The target is a lipoprotein SmpA/OmlA domain-containing protein from unclassified Elusimicrobiota: MKTFFKLSAFFILLSGAAGCITVGREFSTSTIPGIIIGTTTMNEIRGTYGEPYRKGIDDGDLTWTYVRYRISVFSGNYTRDLYIKFDKAGVVRSYSYNTSFPDEEVSVKP

The starting binder is a 114-residue nanobody: QVQLVESGGGLVQAGGSLRLSCAASGSLSSNSLMGWYRQAPGKQRELVAAINRLDIKPYADSVKGRFTLSRDNAKNTVYLQMNSLKPEDTAVYYCNVKQNPSYWGQGTQVTVSS

Predicted structure:
Amino acid sequence: MKTFFKLSAFFILLSGAAGCITVGREFSTSTIPGIIIGTTTMNEIRGTYGEPYRKGIDDGDLTWTYVRYRISVFSGNYTRDLYIKFDKAGVVRSYSYNTSFPDEEVSVKP
Amino acid sequence: QVQLVESGGGLVQAGGSLRLSCAASGSLSSNSLMGWYRQAPGKQRELVAAINRLDIKPYADSVKGRFTLSRDNAKNTVYLQMNSLKPEDTAVYYCNVKQNPSYWGQGTQVTVSS
Repeated sequence: MKTFFKLSAFFILLSGAAGCITVGREFSTSTIPGIIIGTTTMNEIRGTYGEPYRKGIDDGDLTWTYVRYRISVFSGNYTRDLYIKFDKAGVVRSYSYNTSFPDEEVSVKP
Repeated sequence: QVQLVESGGGLVQAGGSLRLSCAASGSLSSNSLMGWYRQAPGKQRELVAAINRLDIKPYADSVKGRFTLSRDNAKNTVYLQMNSLKPEDTAVYYCNVKQNPSYWGQGTQVTVSS
């Protein structure tokens, strides 16, 4: 029997950003270009992104909203939101993705 | 380029109400957060309330249930309705548009007497 000794208790300090408010949770952003208007379904969206932060109705269409915000006086913007409208069949009618990170600049085809 | 003009501060008795306004001029980005921060003497500036493009409205715990943030998109203006004011709400209140870069108003003083 091989005995493994750990000689140090590591206190991993989670550095919460003091004085900040977080909204929502992290969600996948690399998969967003794979959302296909007229094809991708609610079930596929839920499988990729989990339960939405908010469900709603916009001009009669069901909507799901995914957000991750960190709001602080001292840091720059940390904002990501994904807003998806579905048609009556539960298929993506439209979506918008907004990010505060310059390296995530996303163009949608006209 | 965004300019912010705050108004509505003043002196009020504890338990009273005030309504702050912040009018924005210029173009706001779609990823911006517009809202209110406050700074009391000798303390760090803190978030009070913010609103995003999707009307998600985080509030600081200390003001939740007493303060209400609303927006008038036609006037490009946000409002902070402050009810049940307490002496500890005394601060300079700053409007902010948090985007890249962030923009701040000049501040408006709110003083709550006991």

The site lies mainly on target strands, where Ile21, Val23, Tyr69 and Ile71 offer a largely hydrophobic surface and Arg54, Asp81 and Asn98 offer polar groups, as does the loop residue Asn77. All three binder CDR loops and part of the framework make contact. Numbering is sequential along each chain, without an antibody scheme. Every complex is a model, and every outcome a prediction rather than a measurement. Each candidate is made from and compared with the template, the best design so far.

## Candidate 1: L54D and K98H

Binder Leu54 packs against target Asp81 and Tyr83, while binder Lys98 hydrogen-bonds to the target backbone at Ser72 and Ser75. When L54D and K98H are modeled, the complex is greatly destabilized. No reliable pose emerges, although repulsion between the new aspartate and target Asp81 may contribute.

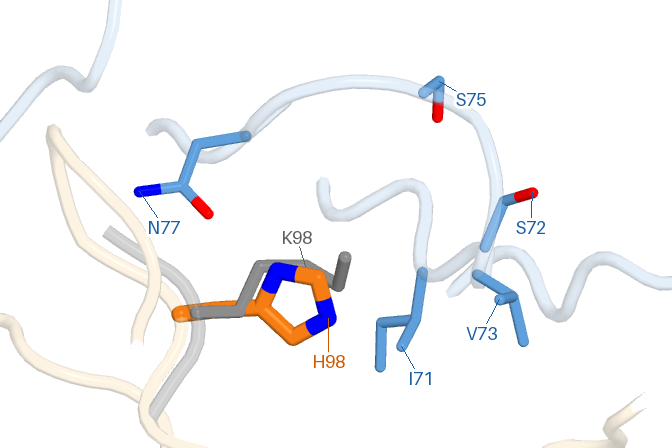
K98H overlaid on the template's pose, with the old side chain gray, the new one orange, and target residues including Ser72, Ser75 and Asn77 blue. These views use one predicted model apiece and draw its polar contacts as dashes; some don't hold up in repeat predictions, and the text doesn't count them.

## Candidate 2: S30L and R53K

Binder Ser30 hydrogen-bonds to target Asn98, and binder Arg53 forms a salt bridge with target Asp81. In silico, the variant's affinity declines relative to the template. Its placement is uncertain, but leucine cannot supply serine's side-chain hydrogen bond, and lysine may imitate arginine imperfectly.

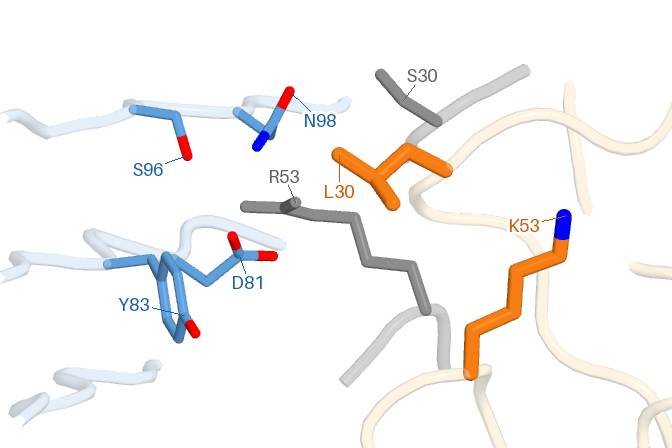
S30L and R53K with target Asp81, Ser96 and Asn98.

## Candidate 3: N31T and L33I

In CDR1, Asn31 hydrogen-bonds to target Thr79 and Thr99, and Leu33 rests on target Tyr69, Ile71 and Thr79. Judged against the template, the variant's predicted hold is firmer, and both substitutions are carried forward. Binder Thr31 bonds through its backbone to target Asn77, while binder Ile33 retains target Tyr69 and Ile71. The β-branched side chains may settle the loop, though their effects cannot be separated.

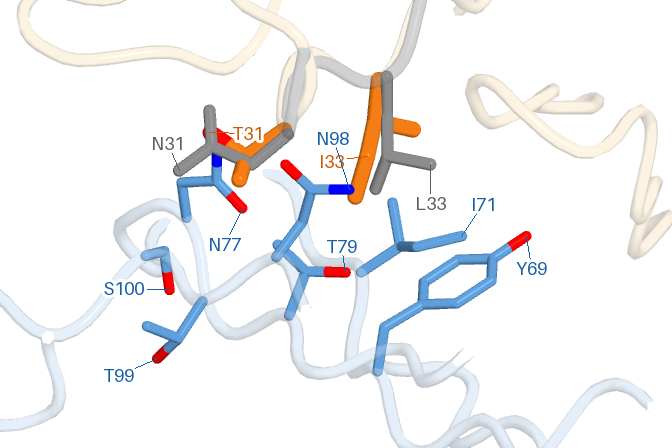
N31T and L33I with target Tyr69, Ile71, Asn77 and Thr79.

## Candidate 4: P58W

Pro58, in CDR2, touches target Ile21, Val23, Tyr69 and Ile71. When P58W is modeled, the complex is stabilized, and this candidate becomes the template. Tryptophan contacts only target Ile21 and Val23, but its broad ring probably buries these aliphatic side chains more fully.

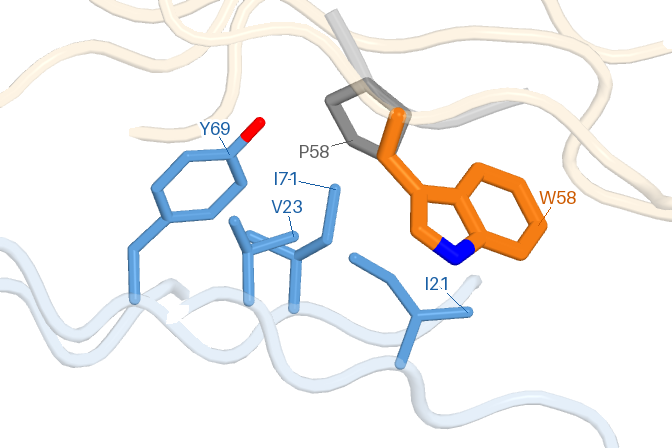
P58W with target Ile21, Val23, Tyr69 and Ile71.

## Candidate 5: I33L and R53E

Binder Ile33 meets target Tyr69, Ile71 and Asn77, while binder Arg53 pairs with target Asp81. The variant's computed affinity falls far below the template's, and no dependable pose results. Glutamate probably repels the target aspartate, and the return to leucine may add to the loss.

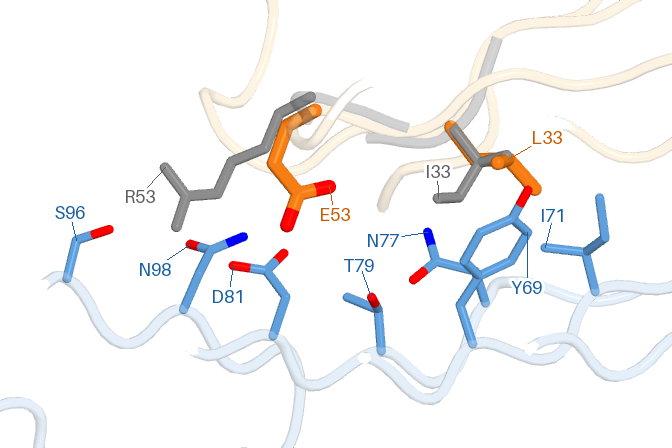
I33L and R53E overlaid on the template's pose, with target Tyr69, Ile71 and Asp81.

## Candidate 6: I33N and L54N

Asparagine replaces both binder Ile33, which lies against target Tyr69 and Ile71, and binder Leu54, which lies against target Asp81 and Tyr83. The predicted hold is much looser than the template's. The model settles on no clear arrangement, but polar amides plausibly pack less well than the hydrocarbons they replace.

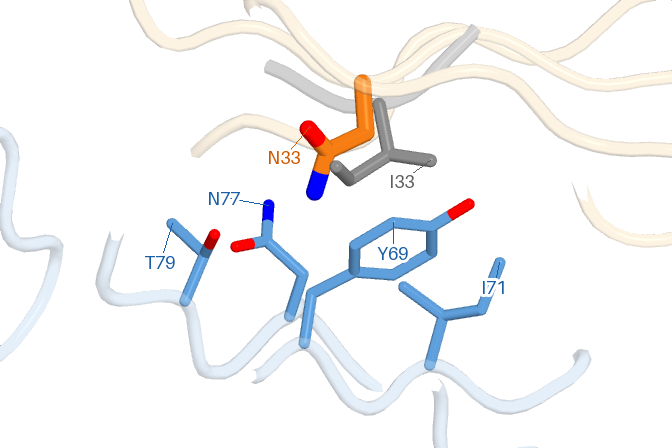
I33N overlaid on the template's pose, with target Tyr69, Ile71 and Asn77.

## Candidate 7: L54Y and K98Y

Binder Leu54 adjoins target Asp81 and Tyr83, and binder Lys98 bonds to the target backbone at Ser72, Val73 and Ser75. When both are modeled as tyrosine, the complex is strongly destabilized. Without a trustworthy pose, crowding by either ring remains conjecture.

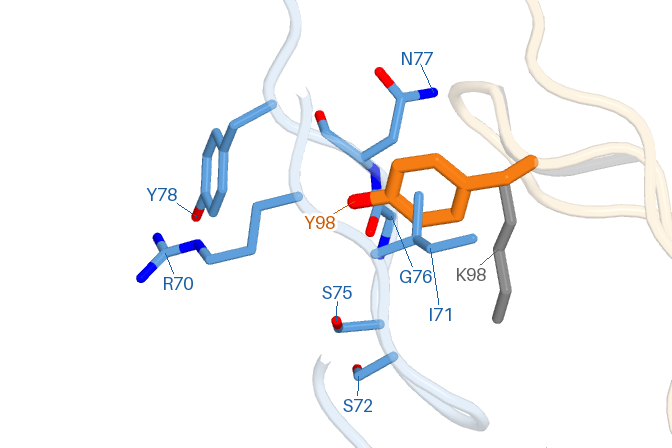
K98Y overlaid on the template's pose, with target Ser72, Ser75 and Asn77.

## Candidate 8: S30V and R53S

Binder Ser30 and Arg53 both touch target Asn98, and the arginine also bonds to target Asp81 and Ser96. In silico, affinity drops steeply relative to the template. The new contacts are unresolved, but losing both sets of polar side-chain interactions may be more than this template tolerates.

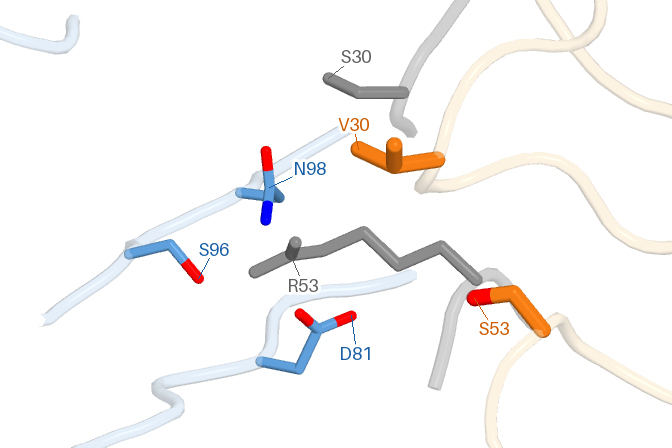
S30V and R53S with target Asp81, Ser96 and Asn98.

## Candidate 9: R53K and L54F

The CDR2 neighbors Arg53 and Leu54 converge on target Asp81. Against the template, the variant's modeled hold is far looser, and its position is ill defined. Since charge and hydrophobicity are conserved, side-chain shape seems to matter at one or both positions.

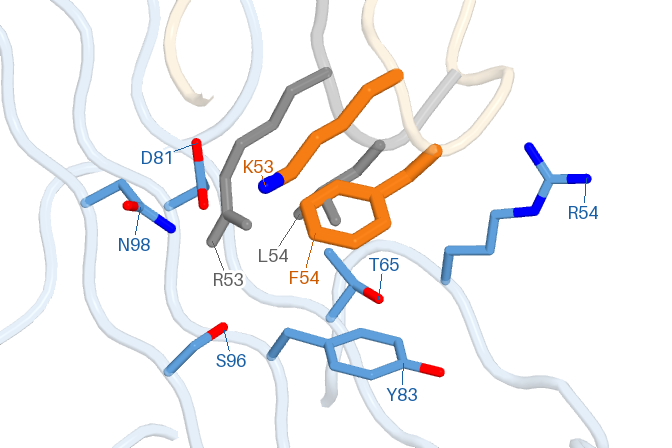
R53K and L54F with target Arg54, Asp81 and Tyr83.

## Candidate 10: R53A and L54A

Alanine truncates binder Arg53 and Leu54, which together reach target Asp81, Tyr83, Ser96 and Asn98. When the pair is modeled, the complex is severely destabilized. No convincing pose remains, presumably because methyl groups replace neither the salt bridge nor the packing.

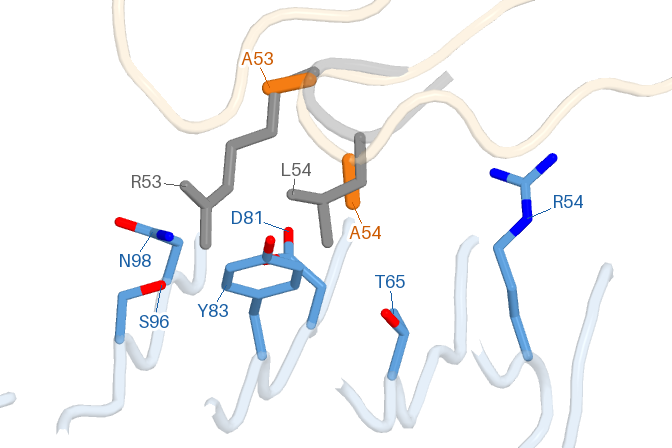
R53A and L54A with target Asp81, Tyr83 and Ser96.

## Candidate 11: L54F

Binder Leu54, beside target Asp81 and Tyr83, now changes alone. Computed affinity declines sharply relative to the template. Phenylalanine keeps these partners and adds target Thr65, while binder Arg53 loses contact with target Asn98. The ring may disturb its neighbor, but the contacts hardly explain so large a loss.

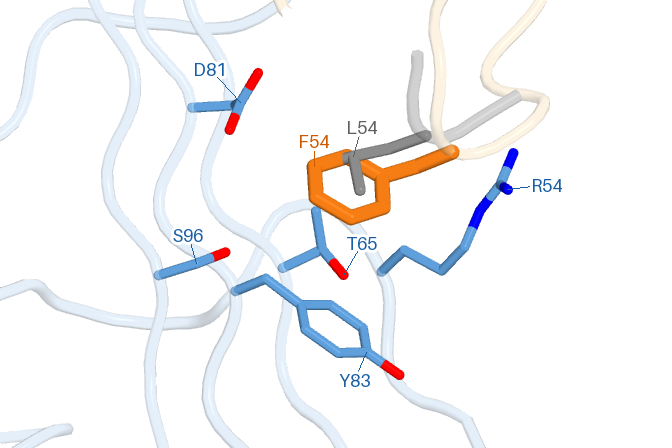
L54F with target Thr65, Asp81 and Tyr83.

## Candidate 12: N52F and K98D

Asn52 of CDR2 touches target Tyr69, while Lys98 of CDR3 bonds to the target backbone at Ser72, Val73 and Ser75. The variant's predicted hold is firmer, and it becomes the template. The pose shifts, with binder Phe52 spanning target Val23, Tyr69 and Ile71, and binder Asp98 exchanging the lysine's bonds for a side-chain hydrogen bond to target Asn77. Better hydrophobic coverage is a plausible cause, although neither substitution is tested alone.

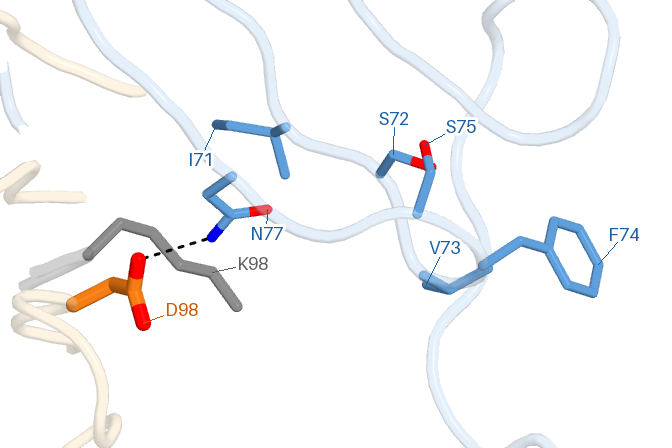
K98D with target Ser72, Val73, Ser75 and Asn77.

## Candidate 13: F52S and R53N

Binder Phe52 covers target Val23, Tyr69 and Ile71, and binder Arg53 still pairs with target Asp81. When F52S and R53N are modeled, the complex is greatly destabilized. In a shifted pose, the serine reaches only target Tyr69, and the asparagine finds no lasting partner. Lost packing and the lost salt bridge may both contribute.

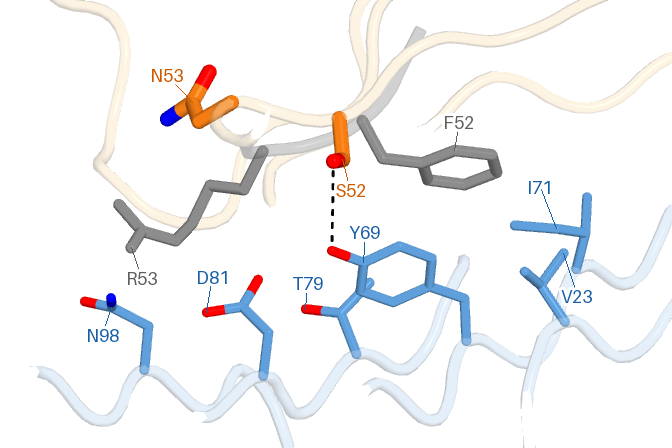
F52S and R53N with target Val23, Tyr69, Ile71 and Asp81.

## Candidate 14: F52Y

This substitution adds a hydroxyl to binder Phe52, which sits on target Val23, Tyr69 and Ile71. In silico, affinity falls far below the template's. Tyrosine keeps the same partners, so the contacts offer no explanation, though burying a hydroxyl among hydrophobic groups may be costly.

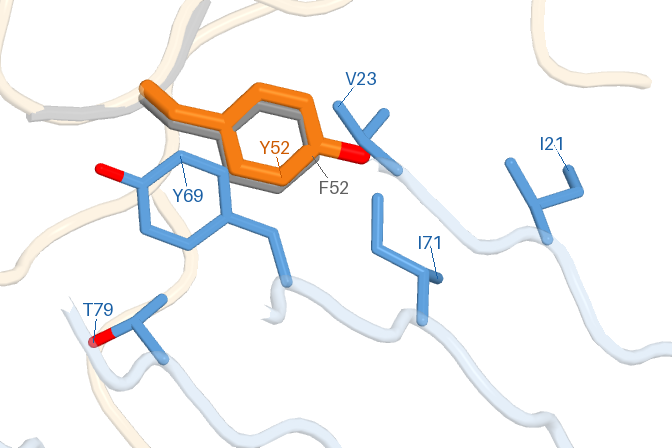
F52Y with target Val23, Tyr69 and Ile71.

## Candidate 15: T31N and R53S

Binder Thr31 touches target Ser100, and binder Arg53 engages target Tyr69, Asp81 and Asn98. The variant's predicted hold is neither firmer nor looser, so the template stays. Serine loses the salt bridge but keeps the backbone bond to target Tyr69, while asparagine gains a hydrogen bond to the backbone of target Thr99. That gain may compensate, or the salt bridge may matter less in this template.

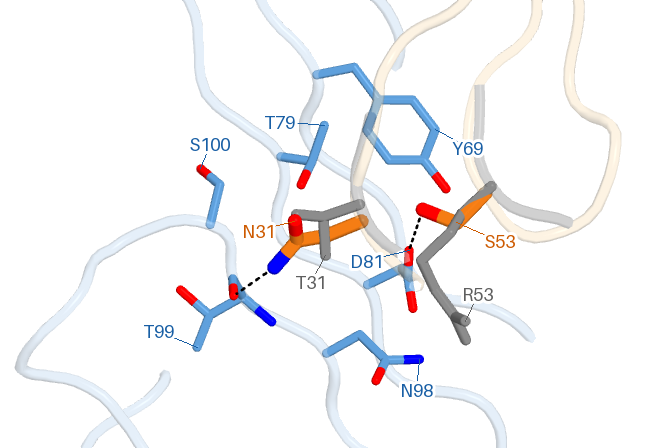
T31N and R53S with target Tyr69, Asp81, Thr99 and Ser100.

## Candidate 16: L54R and W58K

Binder Leu54 contacts target Asp81, and binder Trp58 covers target Ile21 and Val23. When both substitutions are modeled, the complex is strongly destabilized. The binder shifts, its new arginine meeting target Tyr83 and its lysine keeping tryptophan's partners. Positive charge may be unfavorable near target Arg54, on the aliphatic patch, or in both places.

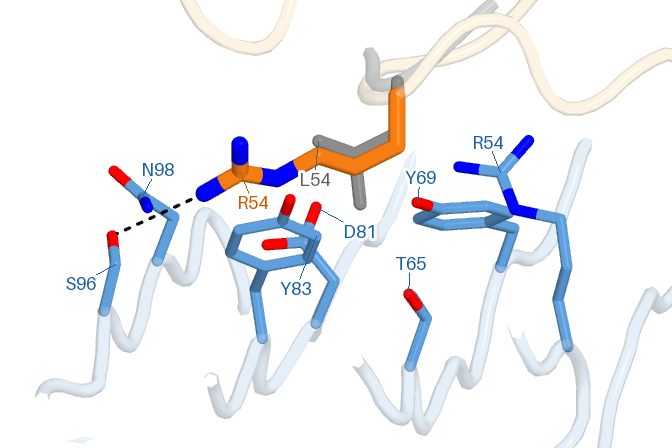
L54R with target Arg54, Asp81 and Tyr83.

## Candidate 17: T31A and F52Y

Binder Thr31 rests against target Ser100, and binder Phe52 against target Val23, Tyr69 and Ile71. Computed affinity declines steeply relative to the template. The pose moves, leaving alanine without a stable contact and tyrosine touching only target Tyr69. Given its effect alone, F52Y could account for much of the loss.

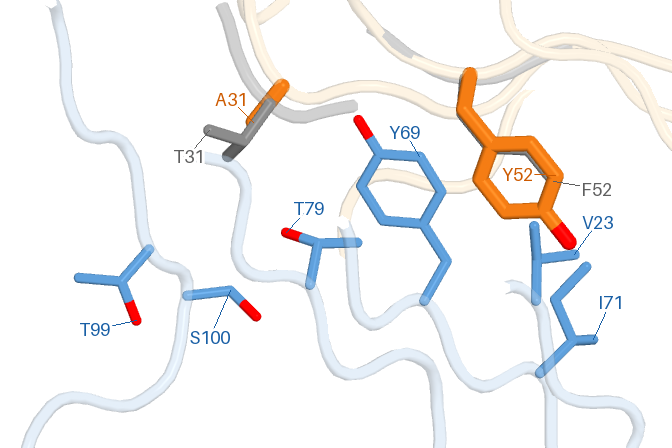
T31A and F52Y with target Val23, Tyr69, Ile71 and Ser100.

## Candidate 18: L54Y

Binder Leu54 touches target Asp81 and bonds through its backbone to target Arg54. The variant's predicted hold is about equal to that of the template, which is retained. Tyrosine preserves both interactions and adds target Thr65 and Tyr83, while binder Arg53 loses its backbone bond to target Tyr69. These changes may cancel, and the contrast with L54F could reflect either the hydroxyl or the different template.

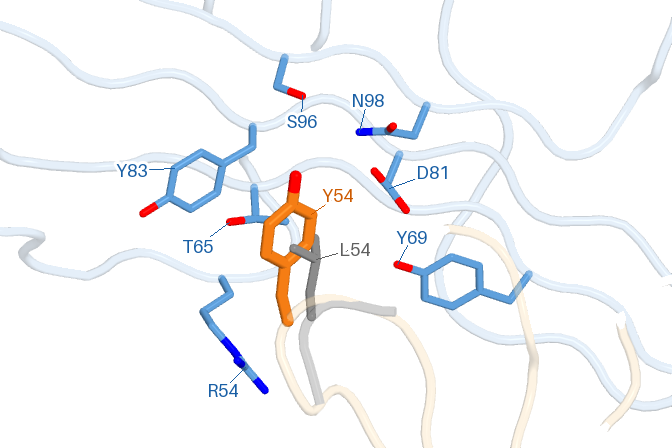
L54Y with target Arg54, Thr65, Asp81 and Tyr83.

## The resulting design

The best design overall is candidate 12, which carries N31T, L33I, N52F, P58W and K98D and is predicted to bind far better than the starting nanobody: QVQLVESGGGLVQAGGSLRLSCAASGSLSSTSIMGWYRQAPGKQRELVAAIFRLDIKWYADSVKGRFTLSRDNAKNTVYLQMNSLKPEDTAVYYCNVDQNPSYWGQGTQVTVSS

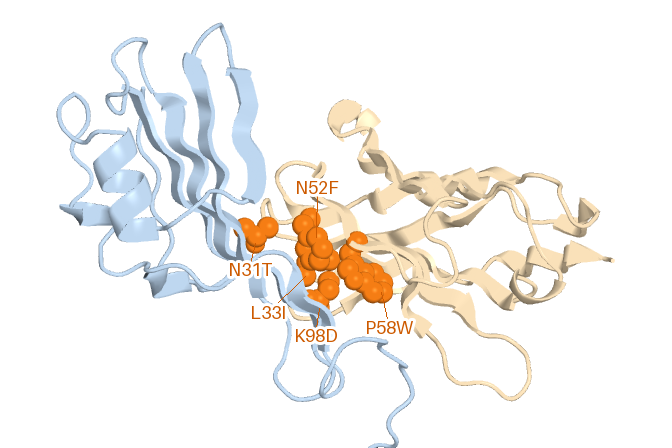
The final complex, with the target pale blue, the binder pale orange, and side chains that differ from the start as orange spheres.

The predictions favor a binder whose CDR2 covers target Ile21, Val23, Tyr69 and Ile71 with hydrophobic rings, phenylalanine at 52 and tryptophan at 58. Binder Thr31 and Ile33 are favored as a pair, and binder Asp98, which bonds to target Asn77, in the company of Phe52. Binder Ile56 and the framework contacts with target Ile12 to Leu14 also form part of the final modeled interface, but remain untested.

Near target Asp81, the safest binder residues are arginine at 53 and leucine at 54, although the final template tolerates serine at 53 together with T31N, or tyrosine at 54. The predictions disfavor a hydroxyl on the ring at 52 and, in the template tested, phenylalanine at 54. On the weaker evidence of paired substitutions, they also disfavor acidic residues facing target Asp81, and polar or charged replacements over the hydrophobic patch.